Interviewer: A tyrosine, able to offer both a ring face and a hydrogen bond, stands out at this mostly helical site on a DUF4406 domain-containing protein from Eubacteriales.

The target sequence is: MKRPVYLAGSIAKDPNYRVKFVRAEAALRKKGYNVLNPALLPEGLTRAEYMRICISMIDVAAAVFALPDAGESAGAQVELAYCRYIGKPVVELEEDRA

The starting design, an 84-residue minibinder, is: DDDDDETAEYFLRFLKRFLRFFKRLKKALKKLKKENGEDAEEVEEDVKNASEFLKIFLEYMEEEFGGNDDVARARRMLDSLANQ

Predicted starting complex, target first:
């Protein structure tokens, strides 16, 4: 029933990106959120095709949660700028909440 | 290949819509500043956010679809609007 949230962060420059996205999703689910997690998308698409899907996820999400490293990724920078343009709420996740 | 062409076409339509919207915002801002300055600040913030997105998105598209004539044309359009 509750509208999901989107999880933004760096994938291309982090070979262990799945771990941080899975951890962040688990933390959000514990707080009662449903999560649109881009790290779960299958392999085999181009970068542009992933971006097309991810923009659509942001469109329908209630909010975007940004991992601490989101500013380091060109794709995430596009996503966050899109959020500012369309007025989508963005919440920054802190690593010290472990 | 055909999927890459379709994706490029999708993003170009997306970009064209934002550029048309940006042009309308800039025109509205100039009109508001001429007639009454009080409401211009809200439109100016929208212009700023749209400009930032368009610049970042165009950089991304230039990297992904480098050499595409329509992307180059969109860059020239954005640069023209930014100088108004």
């Amino acid at each position: 029933m509750k509208r999901p949230v989107y999880l933004a962060g760096s994938i291309a420059k982090d070979p262990n990106y799945r771990v941080k996205f899975v951890r962040a999703e688990a933390a959000l689910r514990k707080k009662g959120y449903n999560v649109l997690n881009p790290a779960l998308l299958p392999e085999g698409l181009t970068r542009a095709e992933y971006m097309r899907i991810c923009i659509s996820m942001i469109d329908v999400a209630a909010a975007v949660f940004a991992l601490p490293d989101a500013g380091e990724s060109a794709g995430a920078q596009v996503e966050l700028a899109y959020c500012r343009y369309i007025g989508k709420p963005v919440v920054e996740l802190e690593e010290d909440r472990a | 290949d055909d999927d890459d062409d379709e994706t490029a076409e999708y993003f170009l339509r997306f970009l064209k819509r934002f550029l048309r919207f940006f042009k309308r915002l800039k025109k509205a801002l100039k009109k508001l500043k001429k007639e009454n300055g009080e409401d211009a600040e809200e439109v100016e913030e929208d212009v700023k956010n749209a400009s930032e997105f368009l610049k970042i998105f165009l950089e991304y598209m230039e990297e992904e679809f480098g050499g595409n004539d329509d992307v180059a044309r969109a860059r020239r359009m954005l640069d023209s609007l930014a100088n108004q």

What kind of evidence do we have?

Designer: Every structure is a computed model of the two proteins together, and every outcome is predicted from those models rather than measured.

Interviewer: What happens on changing tyrosine 10 to glutamine, in the binder's first helix?

Designer: It is predicted to boost binding greatly, and becomes the current lead. The starting design has no reliable placement, whereas Gln10 hydrogen-bonds to target Thr46 and rests against target Ala48. A slimmer, polar side chain may fit here more easily.

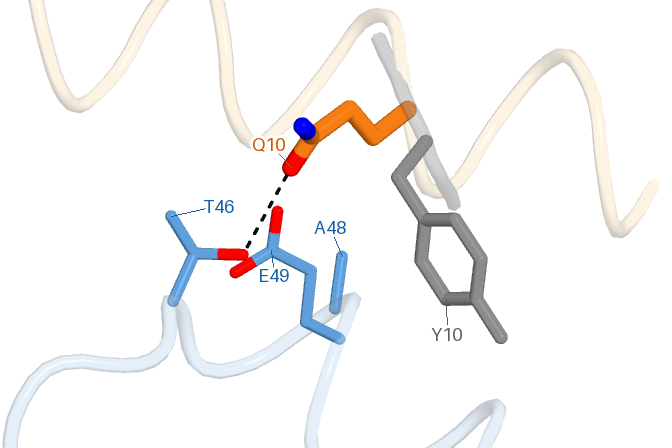
Tyrosine 10 to glutamine, the old binder overlaid on the new pose, with the old side chain gray, the new one orange and target Thr46, Ala48 and Glu49 blue. Here and below, any dashes link polar atoms that lie close in one sampled model; the discussion ignores those that don't recur across predictions.

Interviewer: And glutamine 10 to phenylalanine?

Designer: That is predicted to be strongly deleterious. Glutamine's hydrogen bond is impossible for phenylalanine, and the model can no longer place the binder with confidence. Like tyrosine, it has a six-membered ring, which seems unwelcome here.

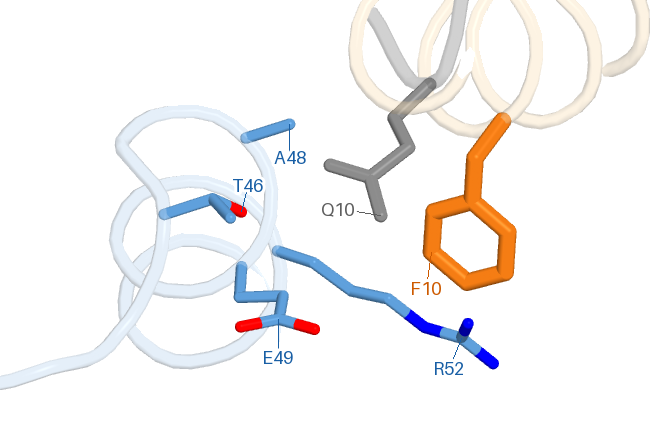
Glutamine 10 to phenylalanine, near target Thr46, Ala48, Glu49 and Arg52.

Interviewer: What about alanine 8 to leucine, phenylalanine 18 to glutamate and, in the second helix, asparagine 49 to histidine?

Designer: Together they are predicted to be beneficial, and all carry forward. Phe18 lies against target Tyr82 and Tyr85; Glu18 keeps only Tyr85 but adds a hydrogen bond to it. Position 8 makes no lasting contact, and position 49 stays against target Arg84. The binder also shifts: its Thr7 meets target Ala48 and Arg52, and its Phe11 meets Arg52, while its Gln10 loses its earlier contacts and its Asp4 loses a salt bridge to target Arg47. No single change can take the credit.

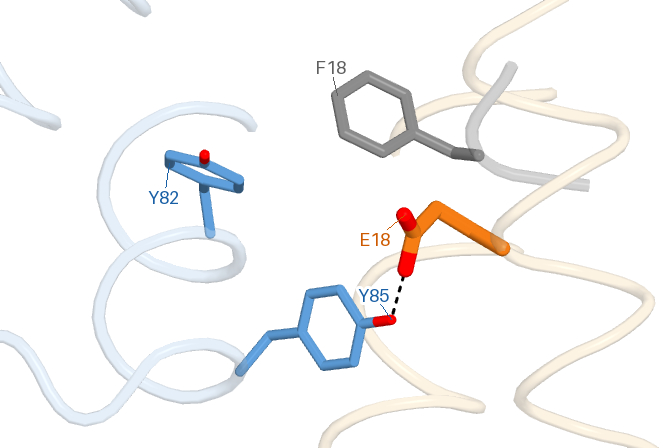
Phenylalanine 18 to glutamate, beside target Tyr82 and Tyr85.

Interviewer: How does threonine 7 to tyrosine fare, in the first helix?

Designer: By the model, this variant is far less likely to bind. Thr7 sits against target Ala48 and Arg52, hydrogen-bonding to the arginine. With tyrosine, no dependable pose emerges, perhaps because the ring needs more room.

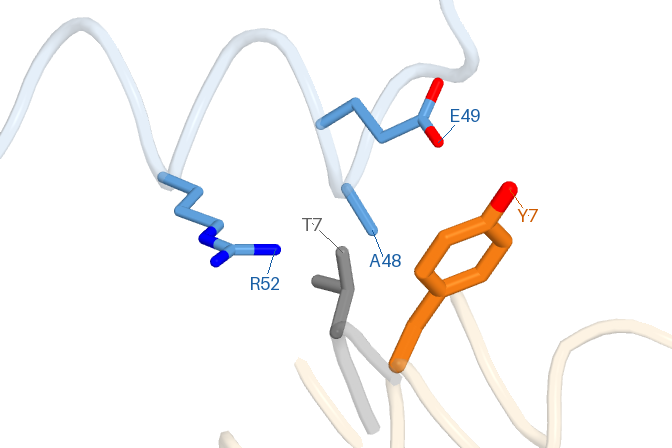
Threonine 7 to tyrosine, overlaid on the earlier pose, with target Ala48, Glu49 and Arg52.

Interviewer: Then threonine 7 to aspartate, with glutamate 52 to aspartate in the second helix?

Designer: The pair is predicted to diminish binding. Asp7 still touches target Ala48 but loses target Arg52, despite their opposite charges. Binder Asp52 gives up the salt bridge that glutamate makes with target Arg84, plausibly because it is one carbon shorter. Either loss could matter.

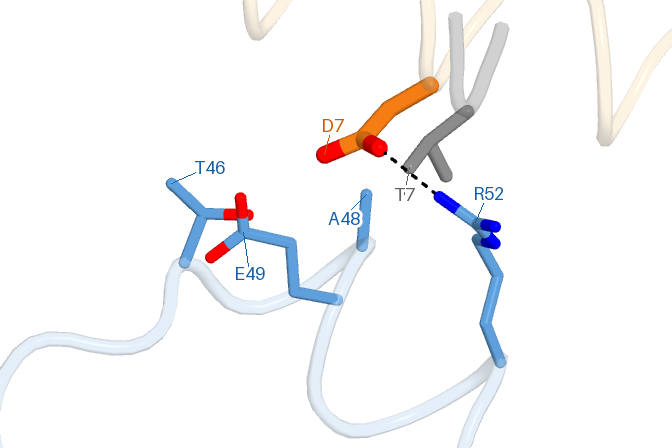
Threonine 7 to aspartate, among target Thr46, Ala48, Glu49 and Arg52.

Interviewer: What of isoleucine 56 to arginine and glutamate 64 to serine, both in the second helix?

Designer: Predicted binding falls sharply, and the binder's placement becomes uncertain. In the current lead, Ile56 covers target Val78 and Glu64 forms a salt bridge with target Arg47. The variant puts a charge at a hydrophobic contact and removes one from an ion pair, and both may hurt.

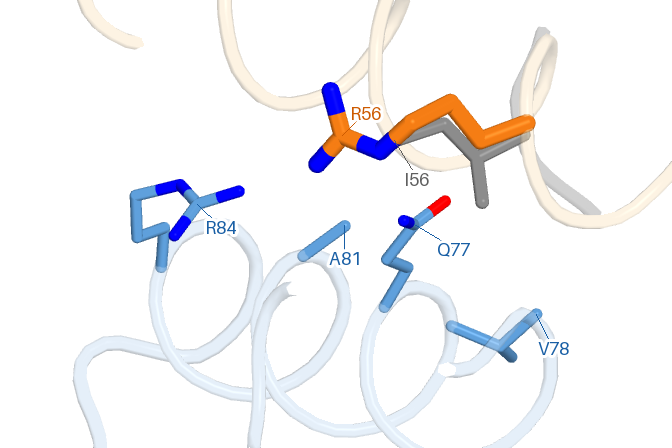
Isoleucine 56 to arginine, overlaid on the earlier pose, with target Gln77, Val78, Ala81 and Arg84.

Interviewer: And aspartate 3 to histidine with glutamate 6 to tryptophan, near the binder's amino terminus?

Designer: They are predicted to be highly deleterious. Position 3 only grazes target Glu49 either way. Trp6 finds no stable partner, whereas Glu6 has a salt bridge to target Arg52, and binder Thr7 also loses its hydrogen bond to that arginine. The lost charge pairing is a plausible cause.

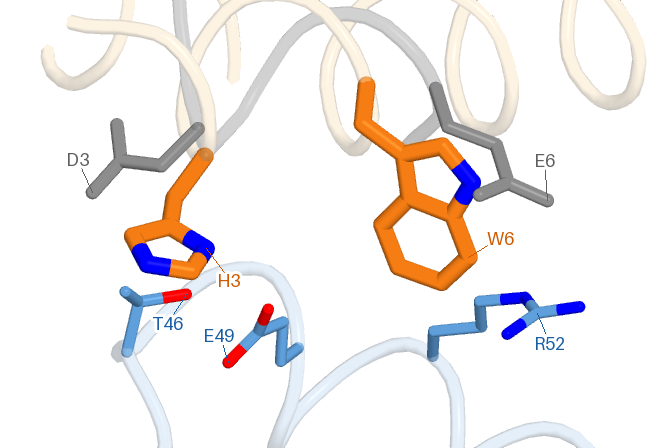
Aspartate 3 to histidine and glutamate 6 to tryptophan, with target Thr46, Glu49 and Arg52.

Interviewer: What does glutamine 10 to histidine do?

Designer: It is predicted to boost binding, and this variant becomes the current lead. Since the pose shift, Gln10 only brushes target Arg52, while His10 lies against it. A compact, polar ring may suit arginine's flat end. The gain comes even though binder Thr7 loses its hydrogen bond to Arg52.

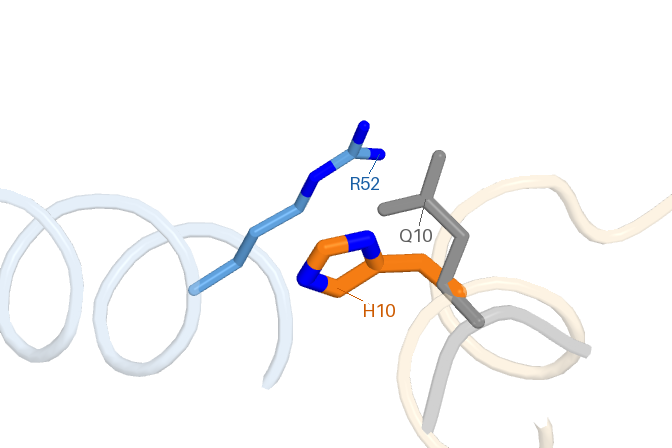
Glutamine 10 to histidine, beside target Arg52.

Interviewer: How about threonine 7 to asparagine?

Designer: The model makes it less likely to bind. Asn7 keeps target Ala48 and hydrogen-bonds to target Arg52, but no longer nestles against that arginine, and binder Phe65 loses touch with Ala48. Threonine's branched shape seems to be worth more here than a hydrogen bond.

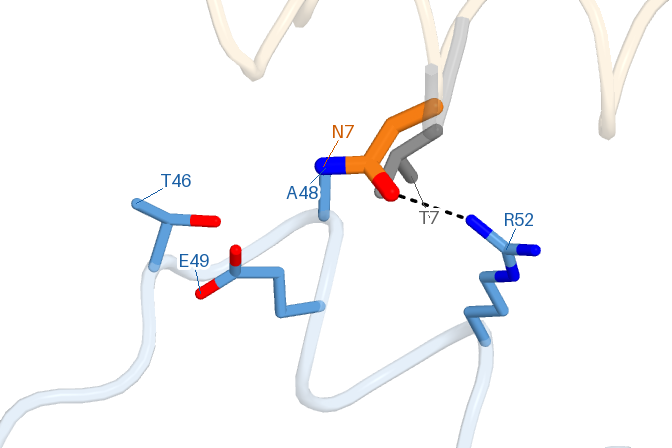
Threonine 7 to asparagine, among target Thr46, Ala48, Glu49 and Arg52.

Interviewer: And glutamate 64 to alanine, on its own?

Designer: That is predicted to be deleterious. Alanine cannot keep the salt bridge to target Arg47. Neighbouring binder Glu63 pairs with the arginine instead, but apparently does not make up the difference.

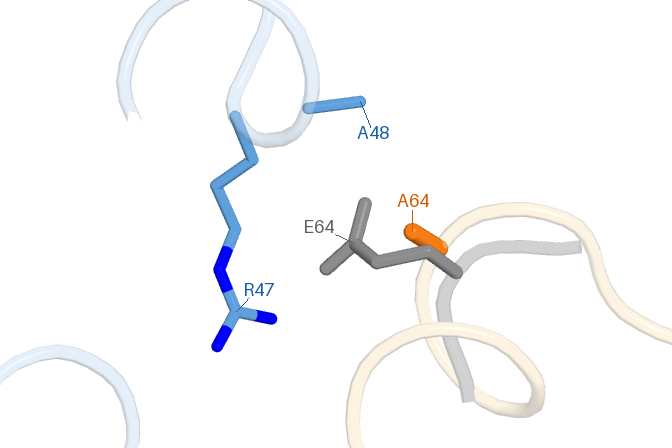
Glutamate 64 to alanine, near target Arg47 and Ala48.

Interviewer: Suppose a variant combines histidine 10 to tyrosine, glutamate 18 to methionine and glutamate 63 to tyrosine?

Designer: It is predicted to diminish binding greatly. Tyr10 still meets target Arg52, and Met18 still meets target Tyr85, though without the hydrogen bond. Position 63, previously free, just skims target Arg47, and binder Asp4 comes close to the similarly charged target Glu49. The missing bond, the repulsion and the larger ring at 10 could each contribute.

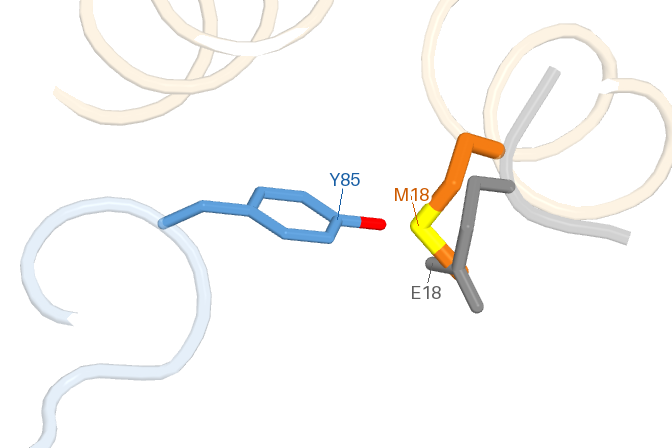
Glutamate 18 to methionine, beside target Tyr85.

Interviewer: What follows from phenylalanine 65 to serine, in the second helix?

Designer: The variant is much less likely to bind, by the model. Phe65 leans on target Ala48, while serine makes no persistent contact. The ring probably provides hydrophobic cover that a small polar group cannot, although this contact alone may not explain so large a drop.

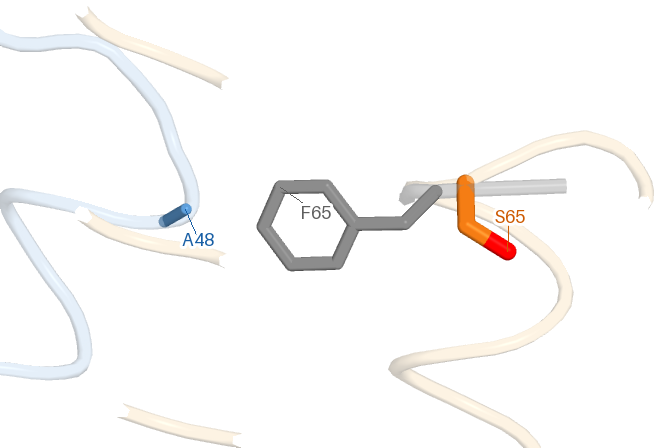
Phenylalanine 65 to serine, near target Ala48.

Interviewer: And phenylalanine 53 to methionine, in the same helix?

Designer: It is predicted to be severely deleterious. Phe53 fits against target Ala81, Tyr82 and Tyr85, and with methionine the model finds no convincing arrangement. Methionine is hydrophobic too, so the patch appears to need the breadth and rigidity of a ring.

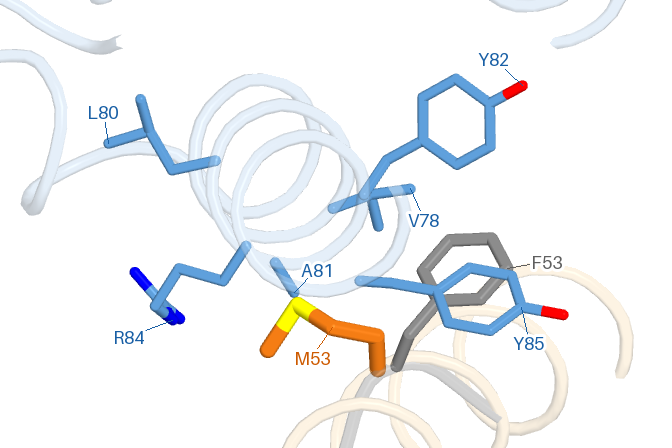
Phenylalanine 53 to methionine, overlaid on the earlier pose, with target residues including Ala81, Tyr82 and Tyr85.

Interviewer: How does threonine 7 to tyrosine behave now that the binder carries His10?

Designer: Again it is predicted to diminish binding sharply. This time there is a pose, with Tyr7 touching and hydrogen-bonding to target Glu49, but threonine's contacts with target Ala48 and Arg52 are gone. That again suggests a space suited to a small residue.

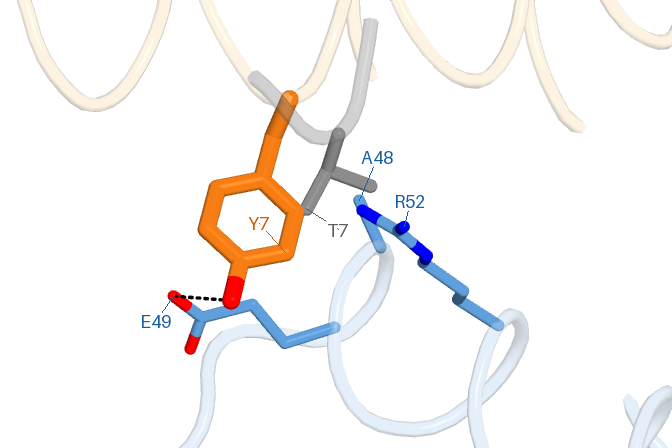
Threonine 7 to tyrosine, with target Ala48, Glu49 and Arg52.

Interviewer: What about glutamate 6 to alanine, tyrosine 60 to lysine and glutamate 64 to phenylalanine?

Designer: The model rates that variant far less likely to bind, and cannot settle on a pose. The changes remove the glutamates that pair with target Arg52 and Arg47. They also remove Tyr60, in the second helix, which covers target Met51 and Val78 and hydrogen-bonds to the backbone of Arg47. Their effects cannot be separated.

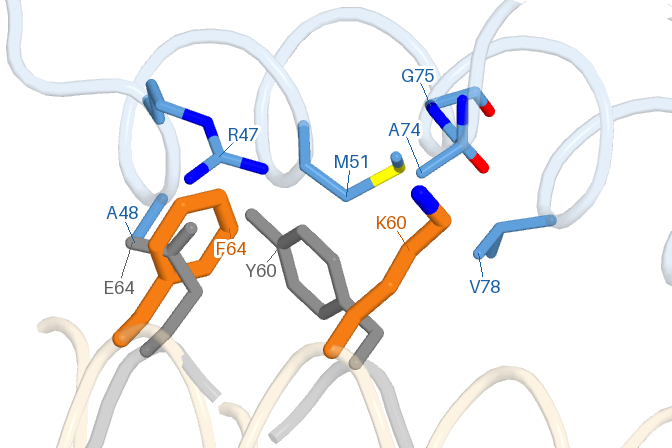
Tyrosine 60 to lysine and glutamate 64 to phenylalanine, overlaid on the earlier pose, with target residues including Arg47, Met51 and Val78.

Interviewer: And tyrosine 60 to histidine alone?

Designer: It is predicted to diminish binding. His60 keeps target Met51 but loses target Val78 and the backbone hydrogen bond, presumably because it reaches less far. Binder Ile56 picks up target Gln77, without offsetting the loss.

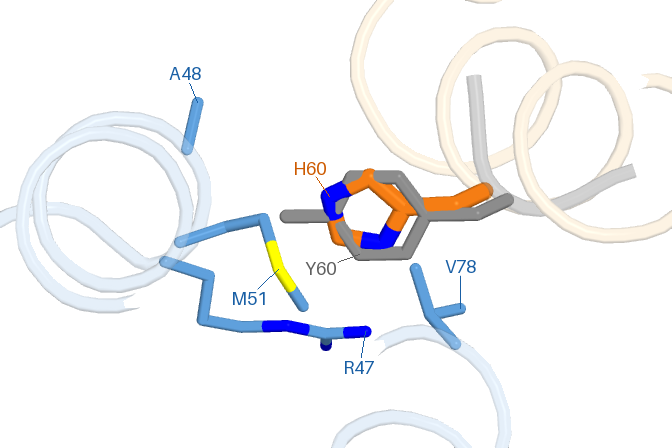
Tyrosine 60 to histidine, among target Arg47, Ala48, Met51 and Val78.

Interviewer: What about tyrosine 60 to tryptophan, with leucine 15 to alanine in the first helix?

Designer: The pair is predicted to be beneficial, and both changes enter the current lead. Trp60 gives up the backbone hydrogen bond but spans target Ala48, Met51 and Val78. Binder Asp4 also gains contact and a hydrogen bond with target Thr46. Position 15 has no consistent target contact either way, so the broader ring is the likelier cause, though no variant isolates it.

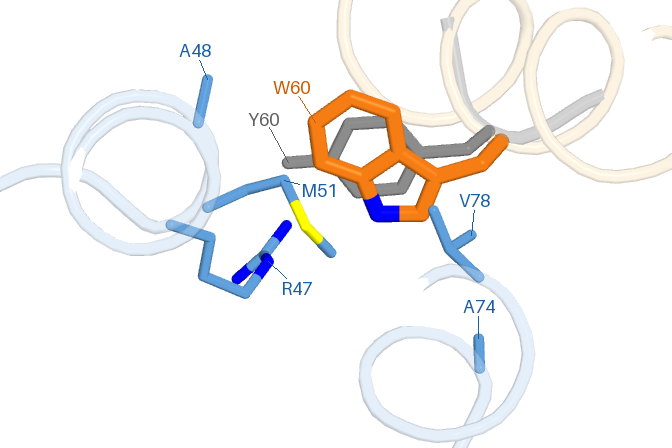
Tyrosine 60 to tryptophan, among target Arg47, Ala48, Met51, Ala74 and Val78.

Interviewer: And aspartate 3 to serine, glutamate 18 to tyrosine and glutamate 52 to alanine?

Designer: They are predicted to be strongly deleterious. Ser3 replaces a like-charge approach to target Glu49 with a hydrogen bond, Tyr18 reaches target Tyr82 as well as Tyr85, and binder Phe14 gains target Ile55. However, position 18 loses its hydrogen bond to Tyr85, and position 52 its faint contact with target Arg84. Binder Asp4 and Thr7 also part from target Thr46 and Glu49, respectively. The losses may outweigh the gains, but the contacts do not single out a cause.

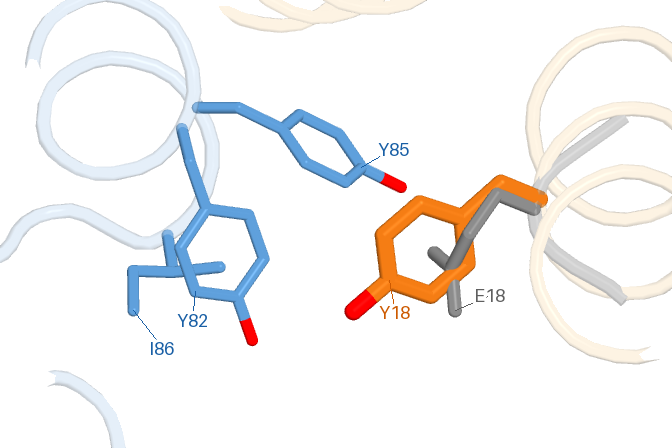
Glutamate 18 to tyrosine, beside target Tyr82, Tyr85 and Ile86.

Interviewer: Which design comes out best overall?

Designer: The one carrying Leu8, His10, Ala15, Glu18, His49 and Trp60. Its modelled interface is confident, and it is predicted to be far more likely to bind than the start.

Its sequence is: DDDDDETLEHFLRFAKRELRFFKRLKKALKKLKKENGEDAEEVEEDVKHASEFLKIFLEWMEEEFGGNDDVARARRMLDSLANQ

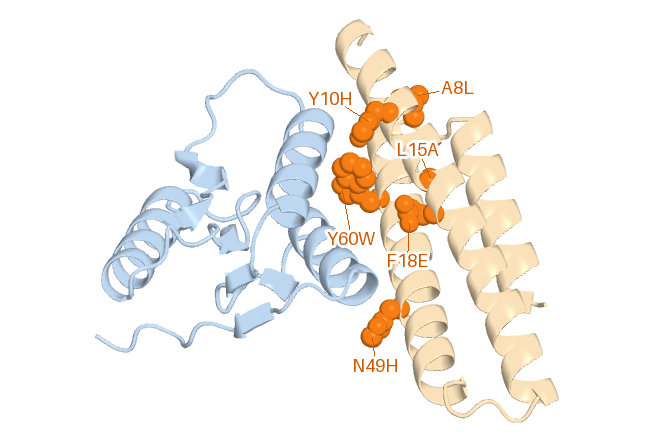
The whole final complex, with the target pale blue, the binder pale orange and side chains that differ from the start as orange spheres.

Interviewer: So what does this target want from a binder?

Designer: The predictions favor aromatic cover for its hydrophobic patches. That means binder Phe53 against target Ala81, Tyr82 and Tyr85, a large ring such as Trp60 over target Met51 and Val78, and Phe65 on target Ala48. Binder Phe11, Phe14, Phe21 and Ile56 extend that surface, though none is varied alone.

Around target Arg52, they favor the binder's small, branched Thr7 and compact His10. They also favor glutamate at binder position 64 to pair with target Arg47. Less certainly, since the evidence comes from combined changes, they favor keeping binder Glu6, and Glu18 as a hydrogen-bond partner for target Tyr85.

In the binder, the predictions argue against tyrosine at 7, phenylalanine or tyrosine at 10, smaller side chains at 53, 60 or 65, and probably positive charges facing target Val78. A new hydrogen bond at position 7 is not predicted to repay the loss of close packing there.